Biochemist: Which surface of the target does the binder cover?

Structural biologist: A largely helical face of an NAD-binding protein from Halostella, with nonpolar patches bordered by acidic side chains. Every structure and outcome here is computed, not measured.

Biochemist: The target sequence is: MGEALRPDVERGATTCVVGNDAVAVDLAERLAGQTTAVLVSPDADVVADADRRGLDARLADVTDPRALEDAGASAADVLVAGFRRDERNILLAQIAKTGFDTGTVVVRLDDPDLRDAFDDIGVETVCVTSVVADELAGRVM

The starting minibinder is: GSSKKYDGLTFEEYFELFKEKASKDPELAKLVEEKEDEIEEYLSPKDMRFLAKISDKLPPKDVKEILKILLEFLKEKEAAAQ

Structure prediction before any mutation:
């Protein structure tokens, strides 16, 4: 176990993954093996699939911050804004950091030019386009 | 780098930057004019900086939707705290 900046986050923390695709579900499943993880999704089929996998999954209109709070997103120590739509993830990140005061926010992005939107609120970004291209390039080379 | 342009401004300065960008899209400009009192009441300098920055990077329709949702959320949070 490496030296962690937030050891309590690793042991008793709740991570909320917000999304509606296979990446969000797979991430929630991976995290559930390590910590308390909740998947919040606006897609009932996604929630049903996650439930069949034994995950804690909740249906919520993610454009409604009250619905996010009711689903438990506001209480999470870590929030992952994991949609495929960058503008959705950007809004979620702002709400989480400034409205919910979430300690750690991780933002999925497709467009690397959007990273600059976050330099003022202290979130971490993962550019899916870059990650996939790097992995594929490594397999070709 | 590019973040220097948005460092250390007042709410009013951020709002003017955002309004300048919003003026280029009639529907967004109309929303901003319609909601000006609420924007000034409920948005923090950090929220306004955020809006100014995303208006450079996102289509106006997405900025408009973000403004609507963010503003409604902050209004409700403020009402609950009172």
């Amino acid at each position: 176990m490496g030296e962690a900046l937030r050891p309590d986050v690793e042991r008793g923390a709740t991570t909320c993954v917000v999304g509606n695709d296979a990446v969000a579900v797979d991430l929630a499943e991976r995290l559930a093996g390590q910590t308390t993880a909740v998947l919040v999704s606006p897609d009932a089929d996604v929630v049903a699939d996650a439930d069949r996998r034994g995950l804690d999954a909740r249906l919520a209109d993610v454009t409604d911050p009250r619905a996010l709070e009711d689903a438990g997103a506001s209480a999470a120590d870590v929030l992952v804004a994991g949609f495929r739509r960058d503008e959705r993830n950007i809004l979620l990140a702002q709400i989480a950091k400034t409205g919910f005061d979430t300690g750690t926010v991780v933002v999925r992005l497709d467009d690397p030019d959007l990273r600059d939107a976050f330099d003022d609120i202290g979130v971490e970004t993962v550019c899916v386009t870059s990650v996939v291209a790097d992995e594929l390039a490594g397999r070709v080379m | 780098g590019s973040s220097k342009k948005y460092d250390g401004l007042t709410f009013e300065e951020y709002f003017e930057l955002f309004k300048e960008k919003a003026s280029k899209d009639p529907e967004l400009a109309k929303l901003v004019e319609e909601k000006e009192d609420e924007i000034e009441e409920y948005l923090s300098p950090k929220d306004m900086r955020f809006l100014a920055k995303i208006s450079d990077k996102l289509p106006p329709k997405d900025v408009k939707e973000i403004l609507k949702i963010l503003l409604e959320f902050l209004k409700e949070k403020e009402a609950a705290a009172q």

Where do they meet?

Structural biologist: The binder's fourth helix, carrying Phe50, lies by target Ile90, Gln94 and Asp120. Its fifth, carrying Phe73, covers target Pro65, Leu91 and Ile95. Each round makes replacements in the incumbent, the best binder so far.

Biochemist: Leu51 has no steady contact, and Leu70 rests on target Gln94. Is Leu51→Tyr/Leu70→Phe predicted to impair binding?

Structural biologist: No, it improves greatly, giving a new incumbent. Tyr51 packs and hydrogen-bonds with Gln94, Phe70 adds target Thr98, and binder Phe50 gains target Ala117, Phe118 and Ile121. Fuller packing probably helps, though neither replacement is isolated.

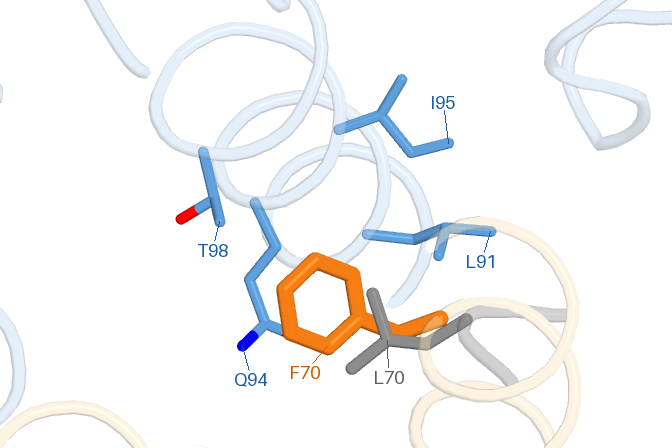
Leu70→Phe by target Gln94 and Thr98, with the old side chain gray, the new orange and target residues blue. In every panel, a dashed line is a polar contact in that particular model; the discussion ignores those that don't recur across predictions.

Biochemist: Phe50 sits in that patch, loop residue Leu58 touches target Ile90 and Leu114, and Asp62 faces target Glu87. What happens with Phe50→Leu/Leu58→Phe/Asp62→Ser?

Structural biologist: Predicted binding is roughly unchanged, so the incumbent stays. Leu50 loses Phe118, Phe58 adds target Asp86 and Glu87, and Ser62 removes a like-charge pairing. These may cancel.

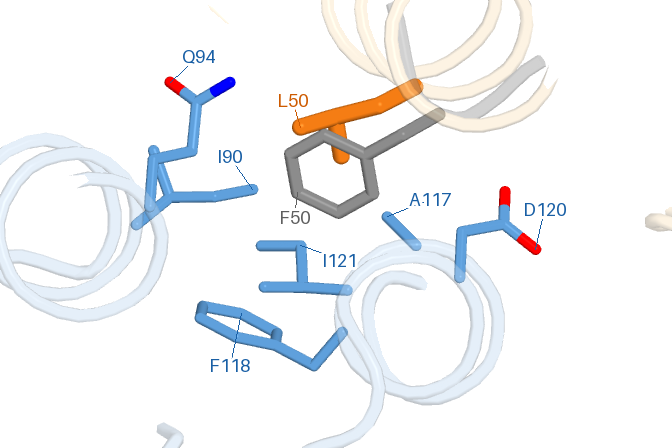
Phe50→Leu near target Ile90, Phe118 and Ile121.

Biochemist: Ser2 grazes target Asp116, while Tyr51 and Phe70 meet Gln94. Would Ser2→Glu/Tyr51→Met/Phe70→Ala beat the incumbent?

Structural biologist: It is predicted to fall far short. Glu2 and Met51 make no steady contact, and Ala70 loses Thr98. Uncovering Gln94 plausibly contributes.

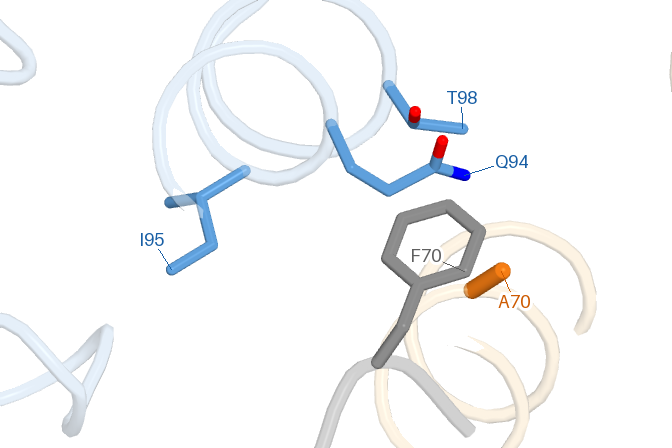
Phe70→Ala near target Gln94 and Thr98.

Biochemist: Lys46 brushes target Asp120 and Ile121, Phe50 fills its patch, and Phe73 contacts target Pro65, Ile95, Gly99 and Phe100. Does Lys46→Ile/Phe50→Leu/Phe73→Gln impair binding?

Structural biologist: Yes, in the prediction. Ile46 packs on both neighbors, but Leu50 keeps only Gln94 and Ala117, and Gln73 loses Phe100. Both nonpolar patches seem less well filled.

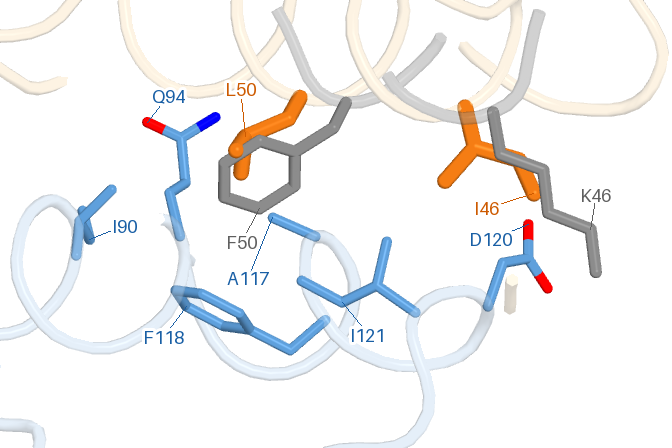
Phe50→Leu/Lys46→Ile near target Ala117, Asp120 and Ile121.

Biochemist: Near Phe50 and Tyr51, Lys53 hydrogen-bonds to the backbone of target Asp116. What about Phe50→Asp/Tyr51→Asn/Lys53→Glu?

Structural biologist: Predicted binding gets far weaker, with no reliable placement of the binder. Two new carboxylates probably suit neither the nonpolar patch nor its acidic rim.

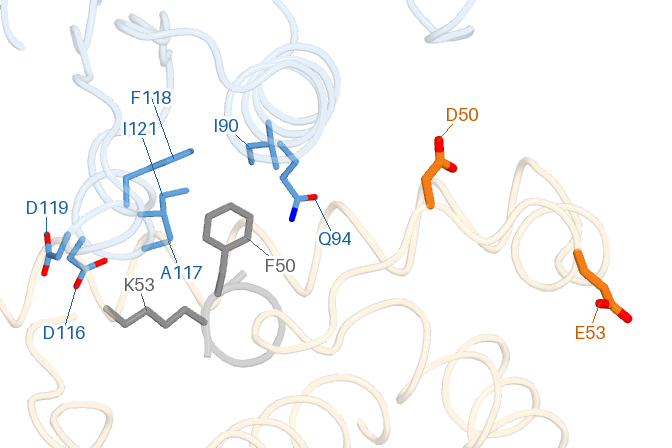
Phe50→Asp/Lys53→Glu laid onto the incumbent's pose, near target Ile90, Asp116 and Asp119.

Biochemist: Leu17 is off the interface, Asp47 skims target Thr98, and Phe70 covers Gln94 and Thr98. Would Leu17→Ile/Asp47→Gln/Phe70→Leu come out ahead?

Structural biologist: Most likely, yes; it is predicted to bind better and becomes the incumbent. Ile17 stays away and Leu70 keeps only Gln94, but Gln47 hydrogen-bonds to Thr98, which binder Leu74 now touches. Binder Phe73 adds target Glu69. Longer, neutral glutamine may help, and position 70 apparently needs no ring.

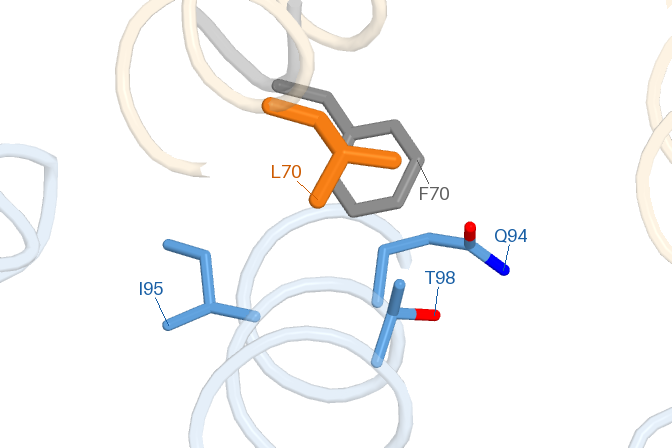
Phe70→Leu near target Gln94 and Thr98.

Biochemist: Lys57 touches target Leu114 and bonds to the backbone of target Asp113, while Phe73 fills its patch. Does Lys57→Phe/Phe73→Met hurt?

Structural biologist: Yes, modelled binding is impaired. Phe57 keeps packing but loses the hydrogen bond, and Met73 loses target Glu69 and Phe100. Either could matter.

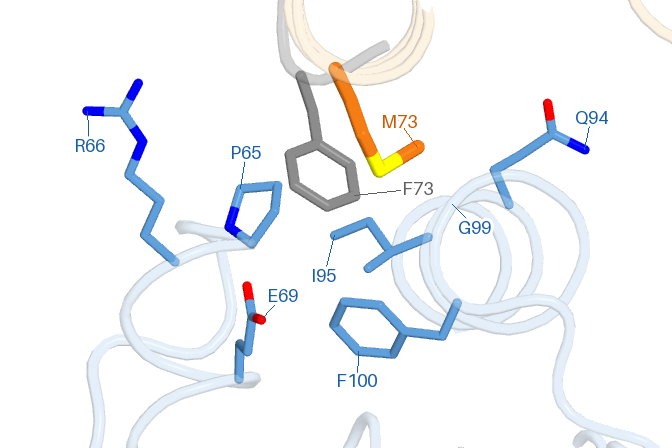
Phe73→Met near target Pro65, Glu69 and Phe100.

Biochemist: Ile69 lies on target Pro65 and Leu91, and both phenylalanines are in their patches. What happens with Phe50→Trp/Ile69→Thr/Phe73→Asn?

Structural biologist: Expected binding drops sharply. Trp50 bonds to the Ala117 backbone but packs only on Ile90, Thr69 trades Pro65 for Ile95, and Asn73 retains just Pro65. Lost nonpolar contact is the likely cost.

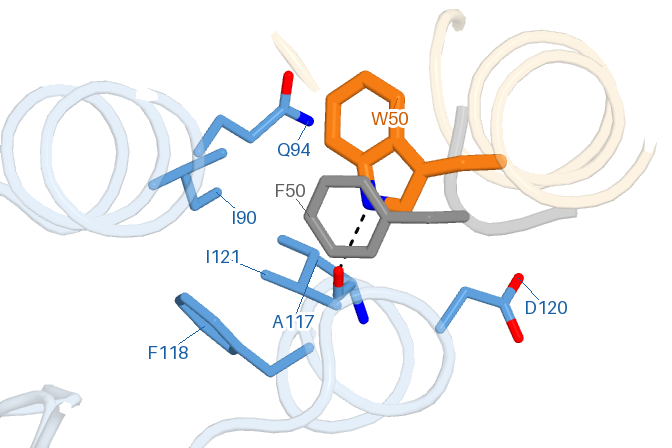
Phe50→Trp near target Ile90 and Ala117.

Biochemist: Phe50 nestles by target Ile90, and Leu70 by Gln94. Would Phe50→Tyr/Leu70→Phe beat the incumbent?

Structural biologist: It is predicted to fall well behind. Yet Tyr50 keeps every contact and bonds to the Ile90 backbone, while Phe70 reaches Thr98. Binder Phe73 and Leu74 each lose a contact, which hardly explains so much. Since earlier incumbents carry Phe70, I suspect the cost of burying a hydroxyl.

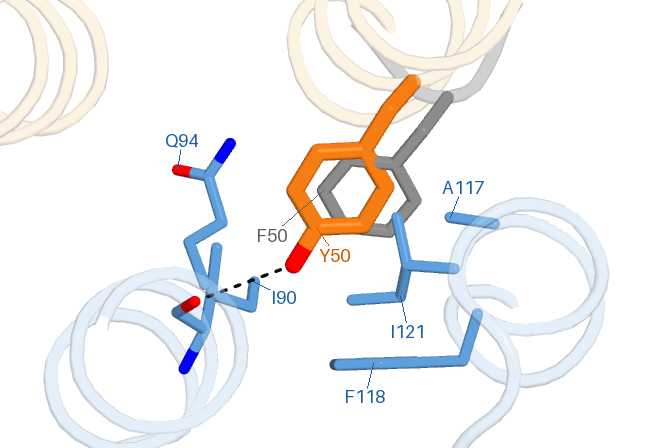
Phe50→Tyr near target Ile90, Phe118 and Ile121.

Biochemist: Tyr14 and Ser55 have no steady contacts, and Arg49 salt-bridges target Asp120. Does Tyr14→Leu/Arg49→Lys/Ser55→Ala impair binding?

Structural biologist: No, predicted binding improves, and this becomes the incumbent. Lys49 keeps the bridge, and the other two stay off the target. Binder Gln47 shifts its hydrogen bond to Gln94, and binder Lys57 pairs with Asp116. The effect may be indirect, perhaps through alanine favoring the helix.

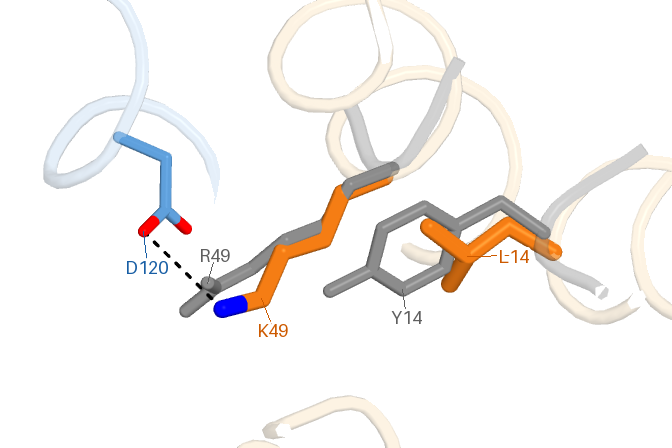
Arg49→Lys/Tyr14→Leu, with target Asp120.

Biochemist: Lys49 holds Asp120, Phe50 its patch, and Leu74 target Thr98. What about Lys49→Tyr/Phe50→Trp/Leu74→His?

Structural biologist: Modelled binding gets much weaker. His74 keeps Thr98, but Tyr49 trades the salt bridge for a hydrogen bond, and Trp50 loses Ala117 and Phe118. Both hydrogen bonds to Gln94 vanish. Tryptophan may be too bulky.

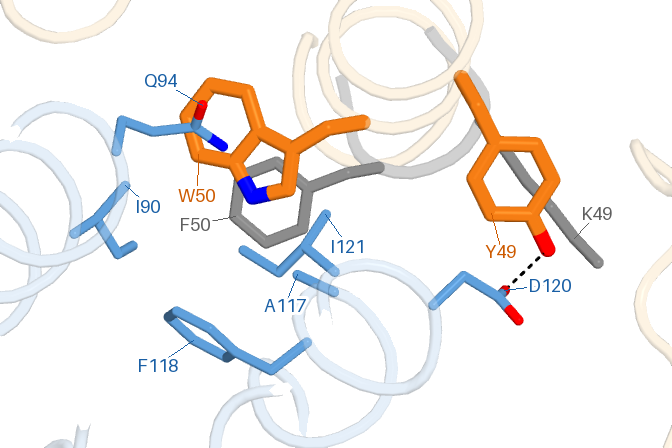
Phe50→Trp/Lys49→Tyr near target Phe118 and Asp120.

Biochemist: Tyr51 and Leu70 flank Gln94, and Ile66 touches target Glu87, Ile90 and Leu91. Would Tyr51→Ala/Ile66→Val/Leu70→Asp do better?

Structural biologist: Probably not; it is predicted to fall short. Ala51 loses contact and Val66 keeps only Leu91. Asp70 hydrogen-bonds to Gln94 and Thr98, apparently without repaying the lost packing.

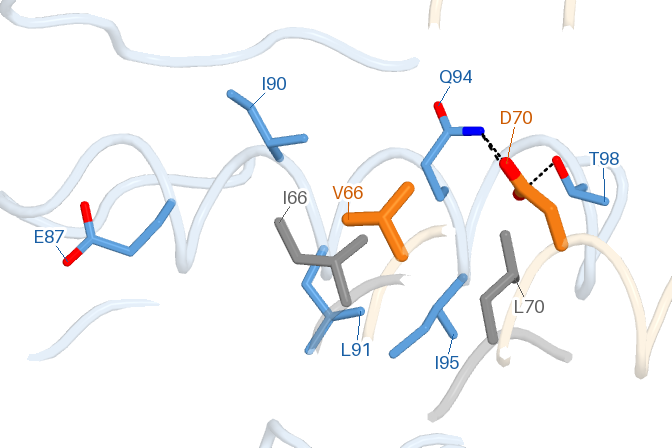
Ile66→Val/Leu70→Asp near target Leu91, Gln94 and Thr98.

Biochemist: Lys46 touches Asp120, Phe73 fills its patch, and Lys77 bonds to the backbone of target Gly99. Does Lys46→Gln/Phe73→Ala/Lys77→Pro impair binding?

Structural biologist: Yes, severely, by prediction. Gln46 keeps Asp120, but Ala73 loses all steady contact and Pro77 only skims Gly99. Proline may also distort the helix.

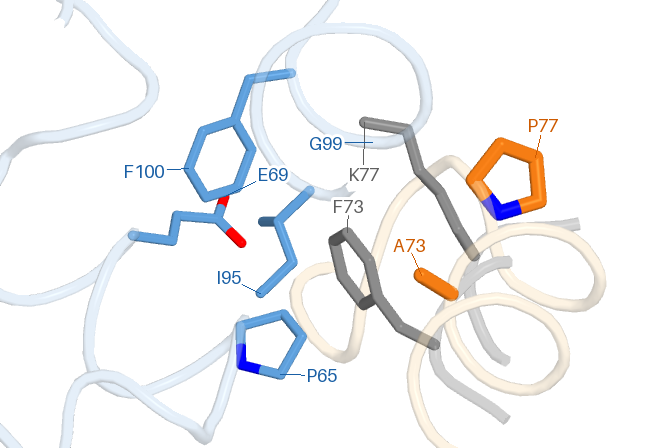
Phe73→Ala/Lys77→Pro near target Ile95, Gly99 and Phe100.

Biochemist: Leu58 now only brushes target Ile90 and Leu114, and Leu74 rests on Thr98. What happens with Leu58→Ile/Leu74→Ile?

Structural biologist: Nothing really; predicted binding is about level, and the incumbent stays. Ile58 packs on both partners and Ile74 keeps Thr98, while binder Lys57 loses its salt bridge. Either isomer seems acceptable.

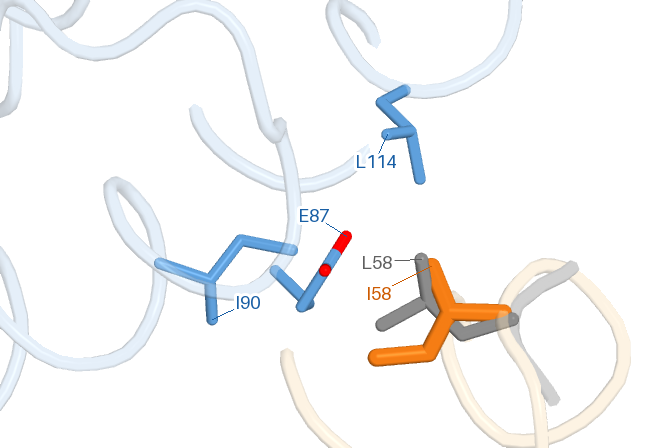
Leu58→Ile near target Ile90 and Leu114.

Biochemist: Leu74 and Lys77 hold target Thr98 and Gly99. Would Leu74→Gly/Lys77→Pro beat the incumbent?

Structural biologist: It is expected to do far worse. Both positions lose contact, and binder Tyr51 leaves Gln94. Glycine and proline probably loosen this end of the helix.

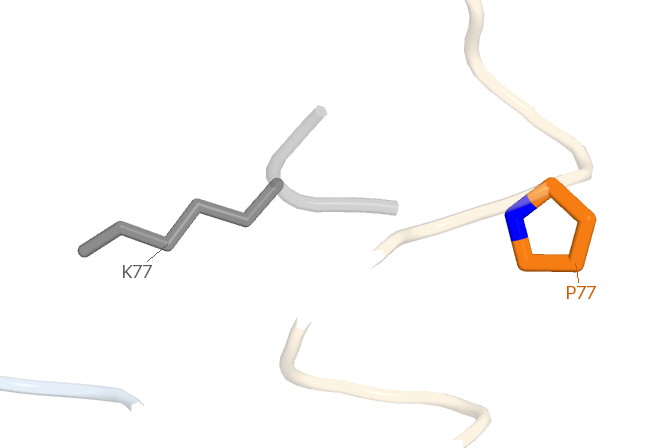
Lys77→Pro, with the old binder laid onto the new pose and no target residue near enough to draw.

Biochemist: Lys46 touches Asp120, Phe50 its nonpolar patch, and Lys77 Gly99. Does Lys46→Gly/Phe50→His/Lys77→Ser weaken binding?

Structural biologist: Yes, greatly, in the model. Gly46 retains only a glancing contact and Ser77 none. His50 bonds to Gln94 and the Ala117 backbone but loses Ile90. Polar rings seem ill suited here, though the lost lysines may share the blame.

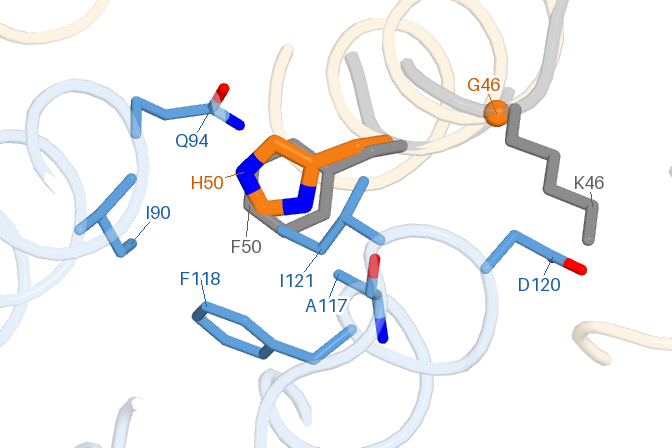
Phe50→His/Lys46→Gly near target Ile90, Ala117 and Asp120.

Biochemist: Lys46 meets Asp120, Lys53 meets Ala117 and the Asp116 backbone, and Phe73 reaches target Glu69. What about Lys46→Arg/Lys53→Leu/Phe73→Tyr?

Structural biologist: Predicted binding is roughly unchanged, so the incumbent stays. Arg46 keeps Asp120, and Leu53 keeps Ala117 without the hydrogen bond. Tyr73 loses Ile95 but bonds to Glu69, which may accommodate its hydroxyl.

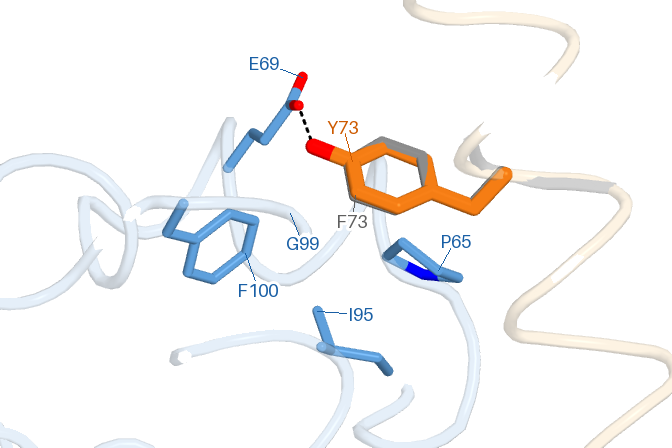
Phe73→Tyr near target Glu69, Ile95 and Phe100.

Biochemist: Which design is best overall?

Structural biologist: The one carrying Tyr14→Leu/Leu17→Ile/Asp47→Gln/Arg49→Lys/Leu51→Tyr/Ser55→Ala, with Leu70 restored. It has a confidently modelled interface and is predicted to bind far better than the start.

Its sequence is: GSSKKYDGLTFEELFEIFKEKASKDPELAKLVEEKEDEIEEYLSPKQMKFYAKIADKLPPKDVKEILKILLEFLKEKEAAAQ

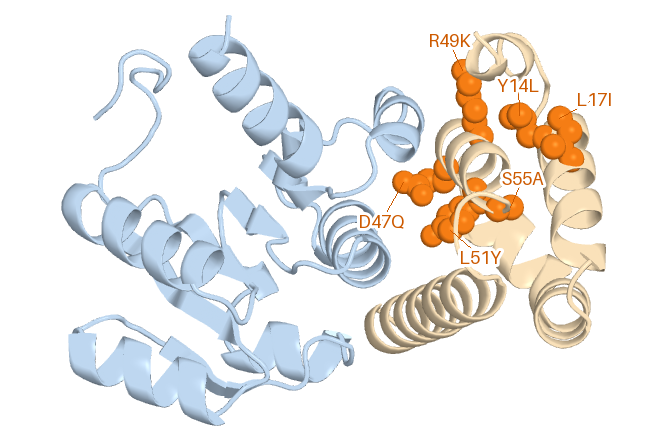
The final complex, with the target pale blue, the binder pale orange and side chains that differ from the start as orange spheres.

Biochemist: So what does this target want from a binder?

Structural biologist: With the caution that replacements always come in groups, the predictions favor two aromatic anchors. Binder Phe50 fits against target Ile90, Ala117, Phe118 and Ile121, with leucine passable in one combination. Binder Phe73, or tyrosine, covers target Pro65 and Phe100.

Between them, the predictions favor binder Tyr51 and Gln47 hydrogen-bonding to target Gln94, and sizeable nonpolar side chains at binder positions 66, 69, 70 and 74. At the edges, they favor binder Lys49 and Lys57 facing target aspartates, and Lys77 reaching target Gly99.

They disfavor polar or larger side chains at binder position 50, nonaromatic ones at 73, acids near the target's acidic rim, and glycine or proline in the fifth helix. Extra hydrogen bonds do not appear to make up for lost nonpolar packing.